The nanobody covered a patch on a THUMP domain-containing protein from a Candidatus Lokiarchaeota archaeon, made up of a helix face, an exposed strand and neighbouring loops.

Target: MNANRPLYVAKWSGRIKPYLRVESFSVENAIEDVLARISQDDEGSLKIYKVNLISGDRKLVKRILILTELFLTEREEKAIVHQKF

Starting nanobody: DVQLVESGGGLVQPGGSLRLSCAASGDTSRIIVMGWYRQAPGKQRELVATIYFNGYIKYADSVKGRFTISRDNAKNTVYLQMNSLRPEDTAVYYCNARYLSDSDTILQYWGQGTLVTVSS

The predicted pose of the binder on its target:
Amino acid sequence: MNANRPLYVAKWSGRIKPYLRVESFSVENAIEDVLARISQDDEGSLKIYKVNLISGDRKLVKRILILTELFLTEREEKAIVHQKF
Amino acid sequence: DVQLVESGGGLVQPGGSLRLSCAASGDTSRIIVMGWYRQAPGKQRELVATIYFNGYIKYADSVKGRFTISRDNAKNTVYLQMNSLRPEDTAVYYCNARYLSDSDTILQYWGQGTLVTVSS
């Protein structure tokens, strides 16, 4: 049991799926596992904590923002306007 | 930025096969997921198959055993081999990629789609 304990806990907060918790042995797998479980149209934030296997303490190690195609387009348009043609 | 170019769509009879390709270009080193979605007239866009950099593959139940997704990392290209095609597989097929930016933001890119028609 303890030898198989995940090193990371990821907590998703989103527009369509309000909450999802994933445990994983790597940051990369945690991200990909969350992406596999949310809708293509969802957007929100993912917080990933590293678990200290001795103390049980959790430290936030990464915060990921997940955006839709529409949100990206707005940011790209704003960046183009700022730079001028 | 990333660009996706699909190819391989067309007209095929029931029971036939097609192979779709999606070539990614641009800043491809940060792509973490690629896959195929489809949208039939009057229906919502739905997952067909996705392939993750960690090796996970996910299929829609309706295509398991008939479709195979694969990836050529050297070419930044994913393929969808579609066998035993049925009229209900008729749809526009879209390539999708998820991109992890330097600022820890995951973005989506879509191709323009390729039409697959399965009709006798």
């Amino acid at each position: 049991m303890n030898a198989n304990r995940p090193l990371y806990v990821a907590k998703w907060s989103g527009r369509i799926k309000p909450y999802l918790r994933v445990e994983s042995f790597s940051v990369e797998n945690a991200i990909e596992d969350v992406l596999a479980r949310i809708s293509q149209d969802d957007e929100g934030s993912l917080k990933i904590y590293k678990v200290n296997l001795i103390s049980g303490d959790r430290k936030l190690v990464k915060r990921i923002l997940i955006l839709t195609e529409l949100f990206l387009t707005e940011r790209e348009e704003k960046a183009i306007v700022h730079q001028k043609f | 930025d990333v660009q996706l170019v699909e190819s391989g769509g067309g007209l095929v009879q029931p029971g036939g096969s097609l192979r779709l390709s999606c070539a990614a270009s641009g800043d491809t080193s940060r792509i973490i997921v690629m896959g195929w979605y489809r949208q039939a007239p009057g229906k919502q866009r739905e997952l067909v198959a996705t392939i993750y950099f960690n090796g996970y593959i996910k299929y829609a139940d309706s295509v398991k055993g008939r479709f195979t997704i694969s990836r050529d990392n050297a070419k930044n290209t994913v393929y969808l081999q579609m066998n035993s095609l049925r009229p209900e597989d008729t749809a526009v097929y879209y390539c999708n990629a998820r991109y992890l930016s330097d600022s820890d933001t995951i973005l989506q890119y879509w191709g323009q789609g390729t039409l697959v028609t399965v009709s006798s």

Residues are numbered sequentially along each chain, not by an antibody scheme. The binder's CDR2 lay against the target helix bearing Glu32, Leu35 and Ala36, while CDR3 paired backbone to backbone with the strand from Lys62 to Leu67. Every structure and effect on binding described here was predicted by computer, and none was measured.

Trial 1 made N54L+D104N. In CDR2, Asn54 had hydrogen-bonded to target Asn29 and Glu32, and in CDR3, Asp104 had formed a salt bridge with target Lys62. The pair was predicted to be advantageous and was kept. Leu54 packed against target Glu28, Asn29 and Glu32 and retained the backbone hydrogen bond to Glu32. Asn104 lost the salt bridge but still paired with the strand. The lost polar contacts were apparently dispensable, though neither substitution could be credited alone.

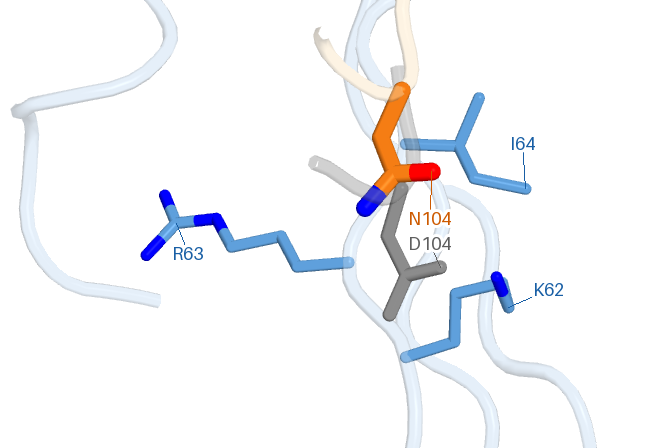
D104N beside target Lys62, Arg63 and Ile64, with the old side chain gray, the new one orange and target residues blue. Only one of the repeated predictions is pictured each time, with dashes for its possible hydrogen bonds; the text goes by what most predictions agree on, which may be fewer bonds.

Trial 2 tried L54M+Y56F in CDR2, where Leu54 lay against the target helix and Tyr56 only grazed target Ala36. Predicted affinity was essentially unchanged, and neither was adopted. Met54 kept the backbone bond to target Glu32 and Phe56 remained marginal, as might be expected of conservative exchanges.

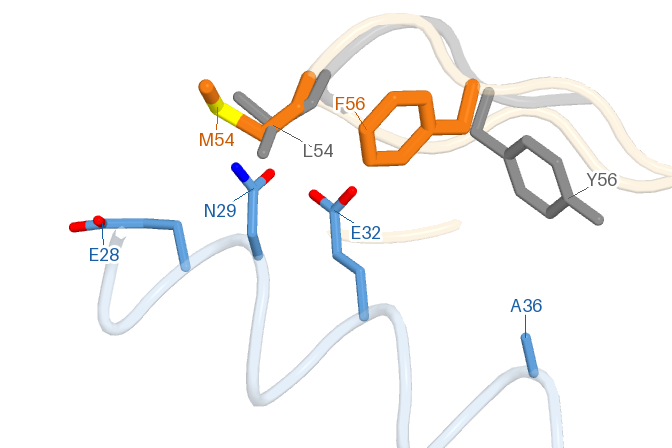
L54M+Y56F with target Glu28, Asn29, Glu32 and Ala36.

Trial 3 introduced S101P at a CDR3 serine with no steady target contact. Predicted affinity was lower. Pro101 brushed target Ile80, and packing against target Ile64 passed from binder Asn104 to Leu100. Proline restricts the backbone and may have reshaped the loop.

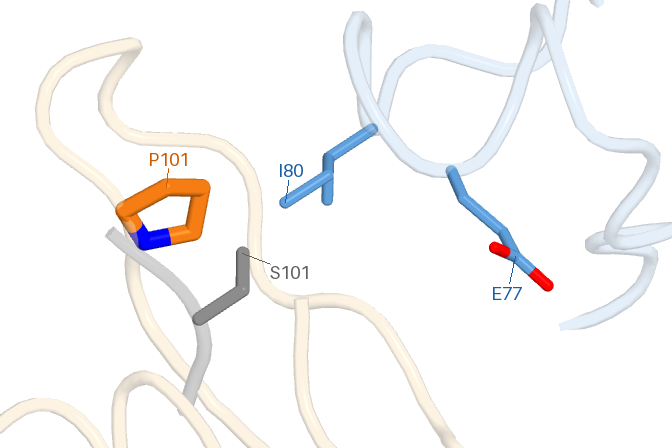
S101P near target Glu77 and Ile80.

Trial 4 combined L54P+L107S. Leu54 had bonded through its backbone to target Glu32, and Leu107 in CDR3 had packed against target Leu67. The combination was predicted to be damaging. Pro54, which has no amide hydrogen to donate, lost the bond, and Ser107 touched target Leu70 instead of Leu67. Either loss could have been responsible.

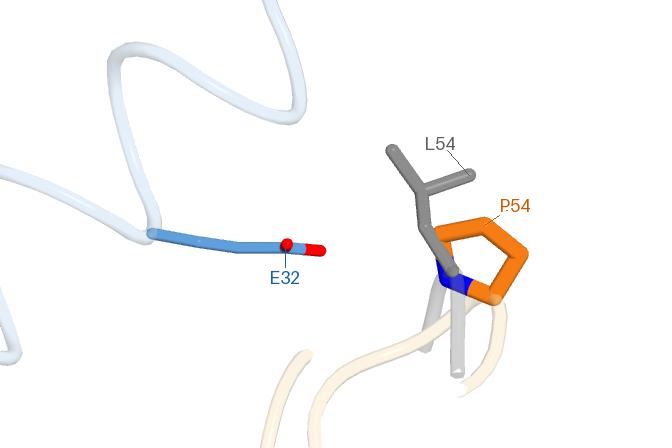
L54P beside target Glu32, with the old binder laid onto the new pose.

Trial 5 made L107D+Q108L, replacing the leucine on target Leu67 and a CDR3 glutamine hydrogen-bonded to the backbone of target Gln40. Predicted affinity was far lower, and no reliable complex emerged. Aspartate would bring charge to a hydrophobic contact near target Glu69, while a leucine side chain cannot hydrogen-bond, so both were plausible causes.

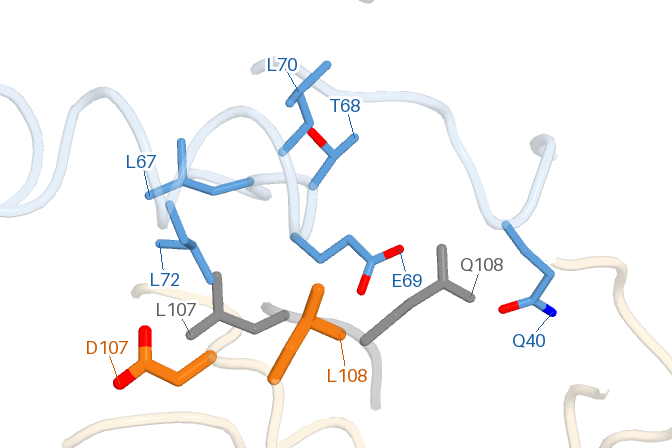
L107D+Q108L with target Gln40, Leu67, Glu69 and Leu70.

Trial 6 tested Y52E. This CDR2 tyrosine had rested on target Glu32 and Ala36 and hydrogen-bonded to the Ala36 backbone. The substitution was predicted to be severely damaging, leaving the binder's placement uncertain. Glutamate probably sacrificed the ring's packing while setting a negative charge beside target Glu32.

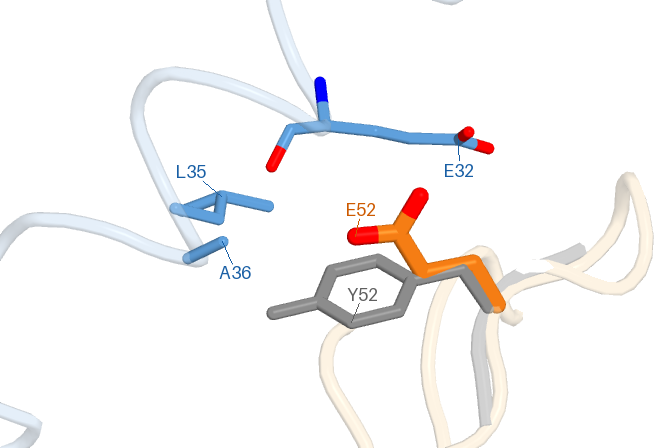
Y52E with target Glu32, Leu35 and Ala36.

In trial 7, I106W replaced a CDR3 residue that packed against target Leu35, Ile64 and Ile66 and made backbone bonds to Leu65 and Leu67. Predicted affinity fell steeply, and the binder could not be placed with confidence. Tryptophan was probably too bulky to fit between helix and strand without disturbing the backbone pairing.

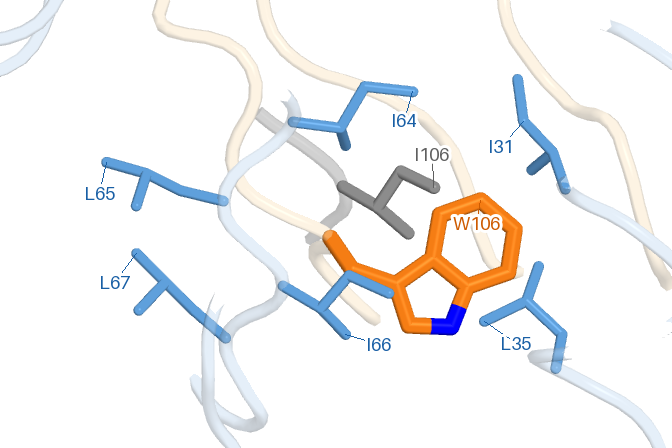
I106W among target Leu35, Ile64 and Ile66, with the variant laid onto the earlier design's pose.

Trial 8 made T105I next door, where threonine had packed against target Leu65 and Leu67. Predicted affinity was higher, and the isoleucine was carried forward. Ile105 touched Leu67 and gained no new partner, so the contacts did not explain the improvement. A nonpolar, beta-branched side chain may simply have suited this hydrophobic strand.

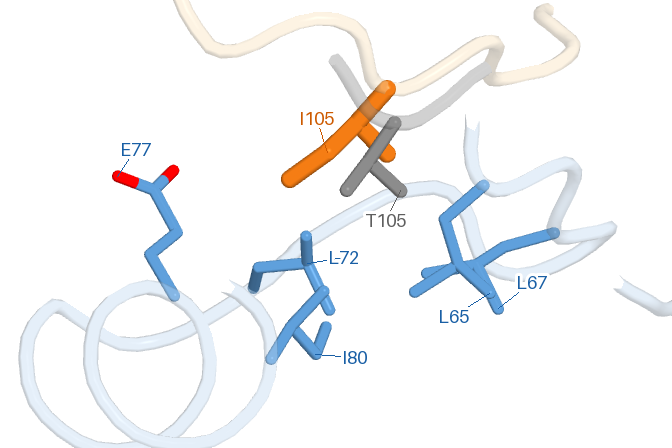
T105I with target Leu65, Leu67, Glu77 and Ile80.

Trial 9 joined Y52R+I105V, altering the ring on target Glu32 and Ala36 and the isoleucine on target Leu67. The pair was predicted to be highly damaging. Arg52 formed salt bridges with target Glu32 and Asp33 but left Ala36, and binder Leu54 lost its backbone bond and some packing. Val105 touched target Leu65 and Leu67. The disruption in CDR2 pointed to arginine, although valine was not tested alone.

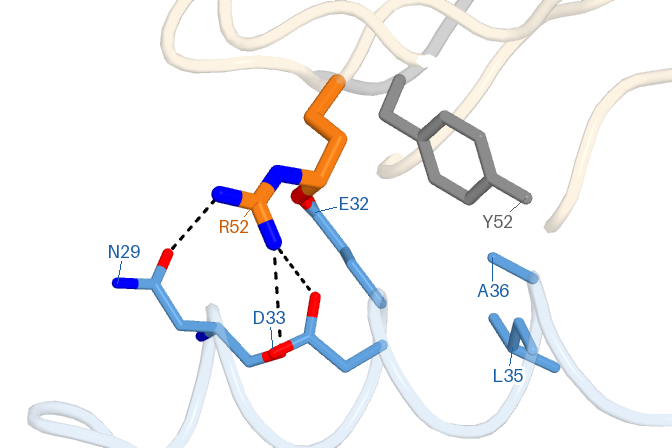
Y52R with target Glu32, Asp33 and Ala36.

Trial 10 examined N104Y. In the best design so far, Asn104 hydrogen-bonded to target Lys62, packed against Ile64 and paired with the Leu65 backbone. Predicted affinity was lower. Tyr104 kept all these interactions and added packing on Lys62, leaving the decline unexplained by contacts.

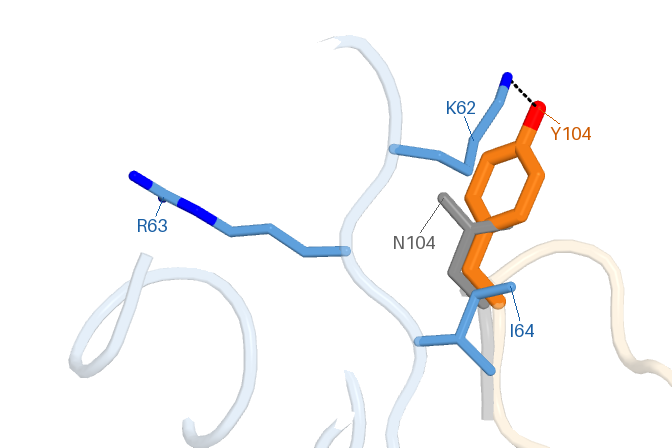
N104Y beside target Lys62, Arg63 and Ile64.

Trial 11 made L107F, where leucine lay against target Leu67 and Leu72. This was predicted to be advantageous and joined the design. Phe107 packed against target Leu67, Glu69 and Leu70, and binder Gln108 gained a backbone bond to target Thr68, although binder Tyr109 left Leu70. The broad ring probably covered the end of the strand better and helped extend the pairing.

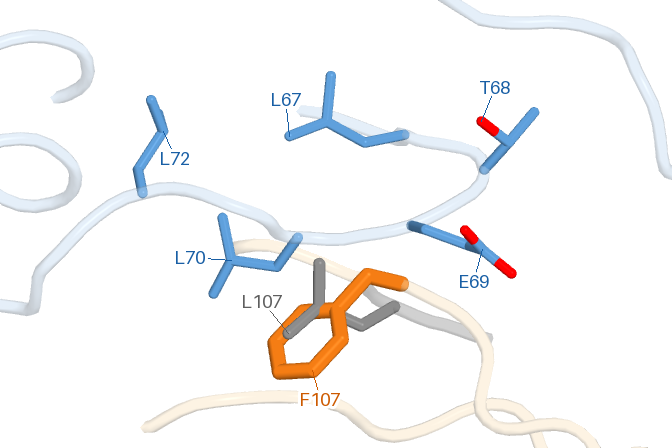
L107F with target Leu67, Thr68, Glu69, Leu70 and Leu72.

Trial 12 paired Y52H+L54P. Both original residues packed against target Glu32, with Tyr52 also reaching Ala36 and Leu54 supplying its backbone bond. The variant had lower predicted affinity. His52 kept both of tyrosine's partners, whereas Pro54 again lost the bond. Proline was therefore the likelier cause, though it was never tried alone.

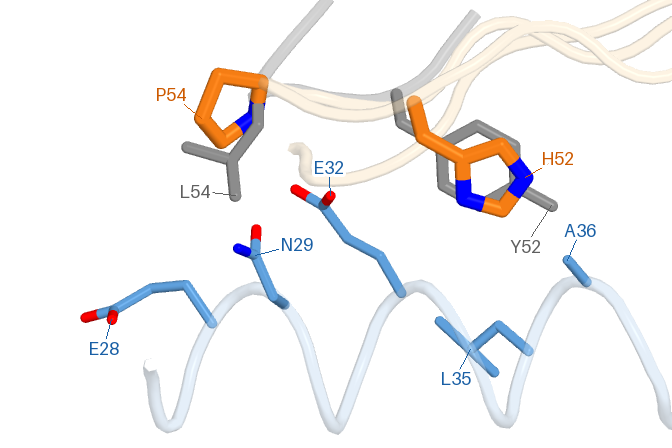
Y52H+L54P with target Glu28, Asn29, Glu32 and Ala36.

Trial 13 tried S103T at a CDR3 serine that grazed target Val81. It was predicted to be tolerated, with no clear gain, and was not kept. Thr103 made no steady contact, suggesting that this side chain contributed little.

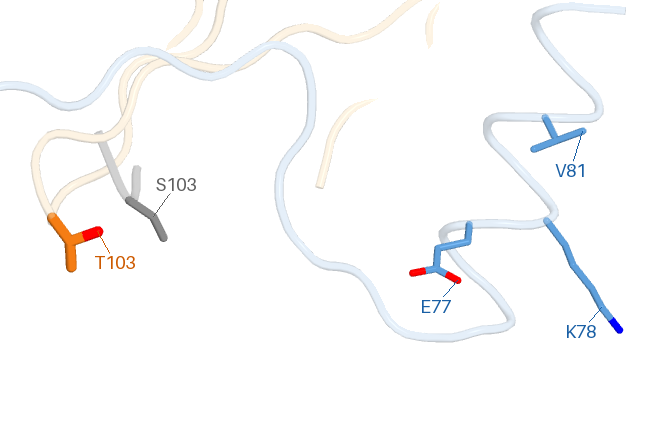
S103T near target Glu77, Lys78 and Val81.

Trial 14 made Y52F+L54S. Tyr52 had covered target Glu32 and Ala36, and Leu54 had lain along target Glu28, Asn29 and Glu32. Predicted affinity was higher, and both were retained. Phe52 preserved the ring's packing, while Ser54 kept the backbone bond to Glu32 and added a second hydrogen bond to it. The tyrosine hydroxyl and leucine's bulk thus seemed unnecessary, but the benefit could not be divided between the two substitutions.

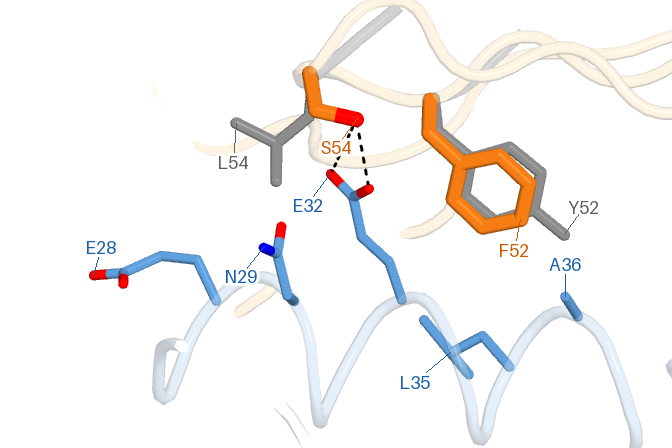
Y52F+L54S with target Glu28, Asn29, Glu32 and Ala36.

Trial 15 combined Y56I+S103I. Tyr56 had skimmed target Glu32 and Ala36, and Ser103 now rested on target Glu77. The predicted effect was neutral, so the best design so far stood. Ile56 only brushed target Glu32, and Ile103 target Ile80 and Lys84, while binder Ile105 lost several contacts. Added hydrophobicity seemed to offer little at these peripheral positions.

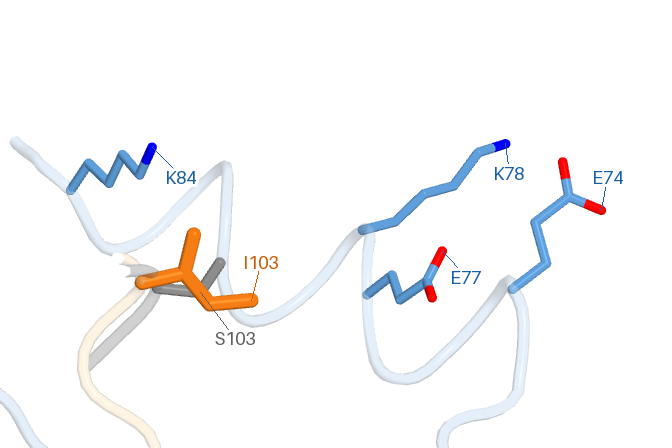
S103I near target Glu74, Glu77, Lys78 and Lys84.

Trial 16 tested I32L in CDR1, where isoleucine lightly touched target Ile31 and Leu35. The exchange was predicted to be tolerated without benefit and was set aside. Leu32 stayed in similarly faint contact with the helix, so the two isomers appeared interchangeable.

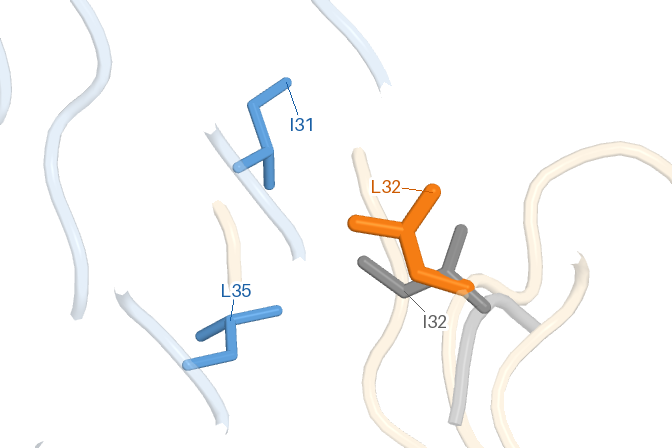
I32L beside target Ile31 and Leu35.

Trial 17 made I32Y+I105L, changing that same lightly engaged CDR1 residue and the isoleucine now packed against target Leu65, Leu67, Glu77 and Val81. Predicted affinity was much lower, with no dependable model of the complex. Tyrosine may have crowded the helix, or leucine, lacking a beta branch, may have suited the strand less well. The trial could not separate these explanations.

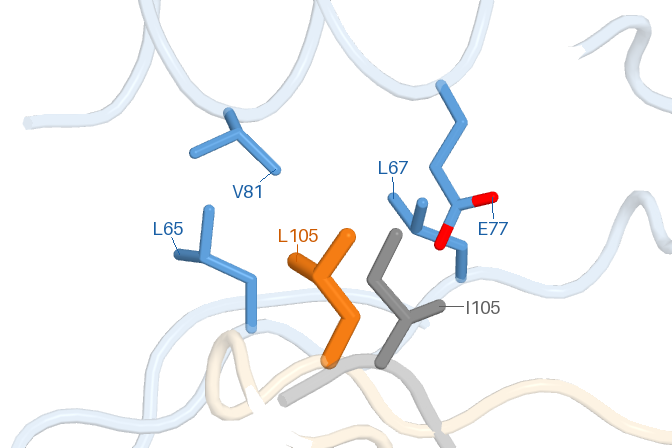
I105L among target Leu65, Leu67, Glu77 and Val81.

The best design overall came from trial 14 and carried Y52F+L54S+D104N+T105I+L107F. Its predicted affinity was far higher than that of the starting nanobody, and its interface was modelled with confidence.

Final nanobody: DVQLVESGGGLVQPGGSLRLSCAASGDTSRIIVMGWYRQAPGKQRELVATIFFSGYIKYADSVKGRFTISRDNAKNTVYLQMNSLRPEDTAVYYCNARYLSDSNIIFQYWGQGTLVTVSS

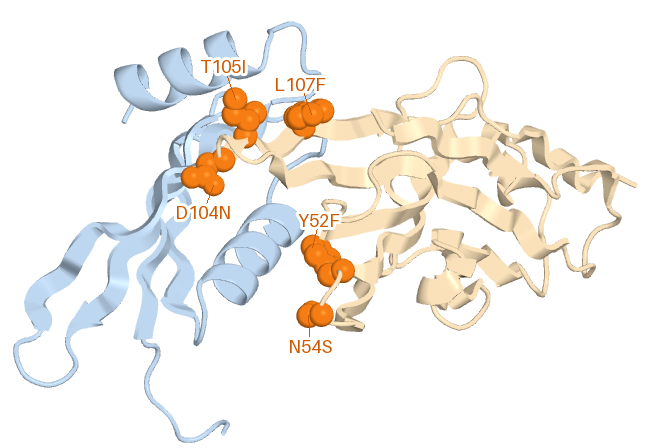
The final complex, with the target pale blue, the binder pale orange and side chains that differ from the start as orange spheres.

For this target, the predictions favored a CDR3 that paired its backbone with the exposed strand and covered it with well-fitted hydrophobic side chains. That meant isoleucine at binder position 106 against target Ile64 and Ile66, isoleucine at 105 over Leu65 and Leu67, and phenylalanine at 107 across Leu67 to Leu70. Asparagine served at 104 without a salt bridge, and binder Gln108, Tyr37 and Trp110 met target Gln40. On the helix, the predictions favored an uncharged aromatic ring at binder position 52 and a residue at 54 able to keep the backbone bond to target Glu32, with serine in the best combination. Binder positions 56 and 103 allowed some latitude.

The predictions argued against tryptophan at 106, tyrosine at 104, proline at 101 and glutamate at 52. On the weaker evidence of paired substitutions, they also discouraged arginine at 52, proline at 54, small polar or acidic residues at 107, and the combination I32Y+I105L.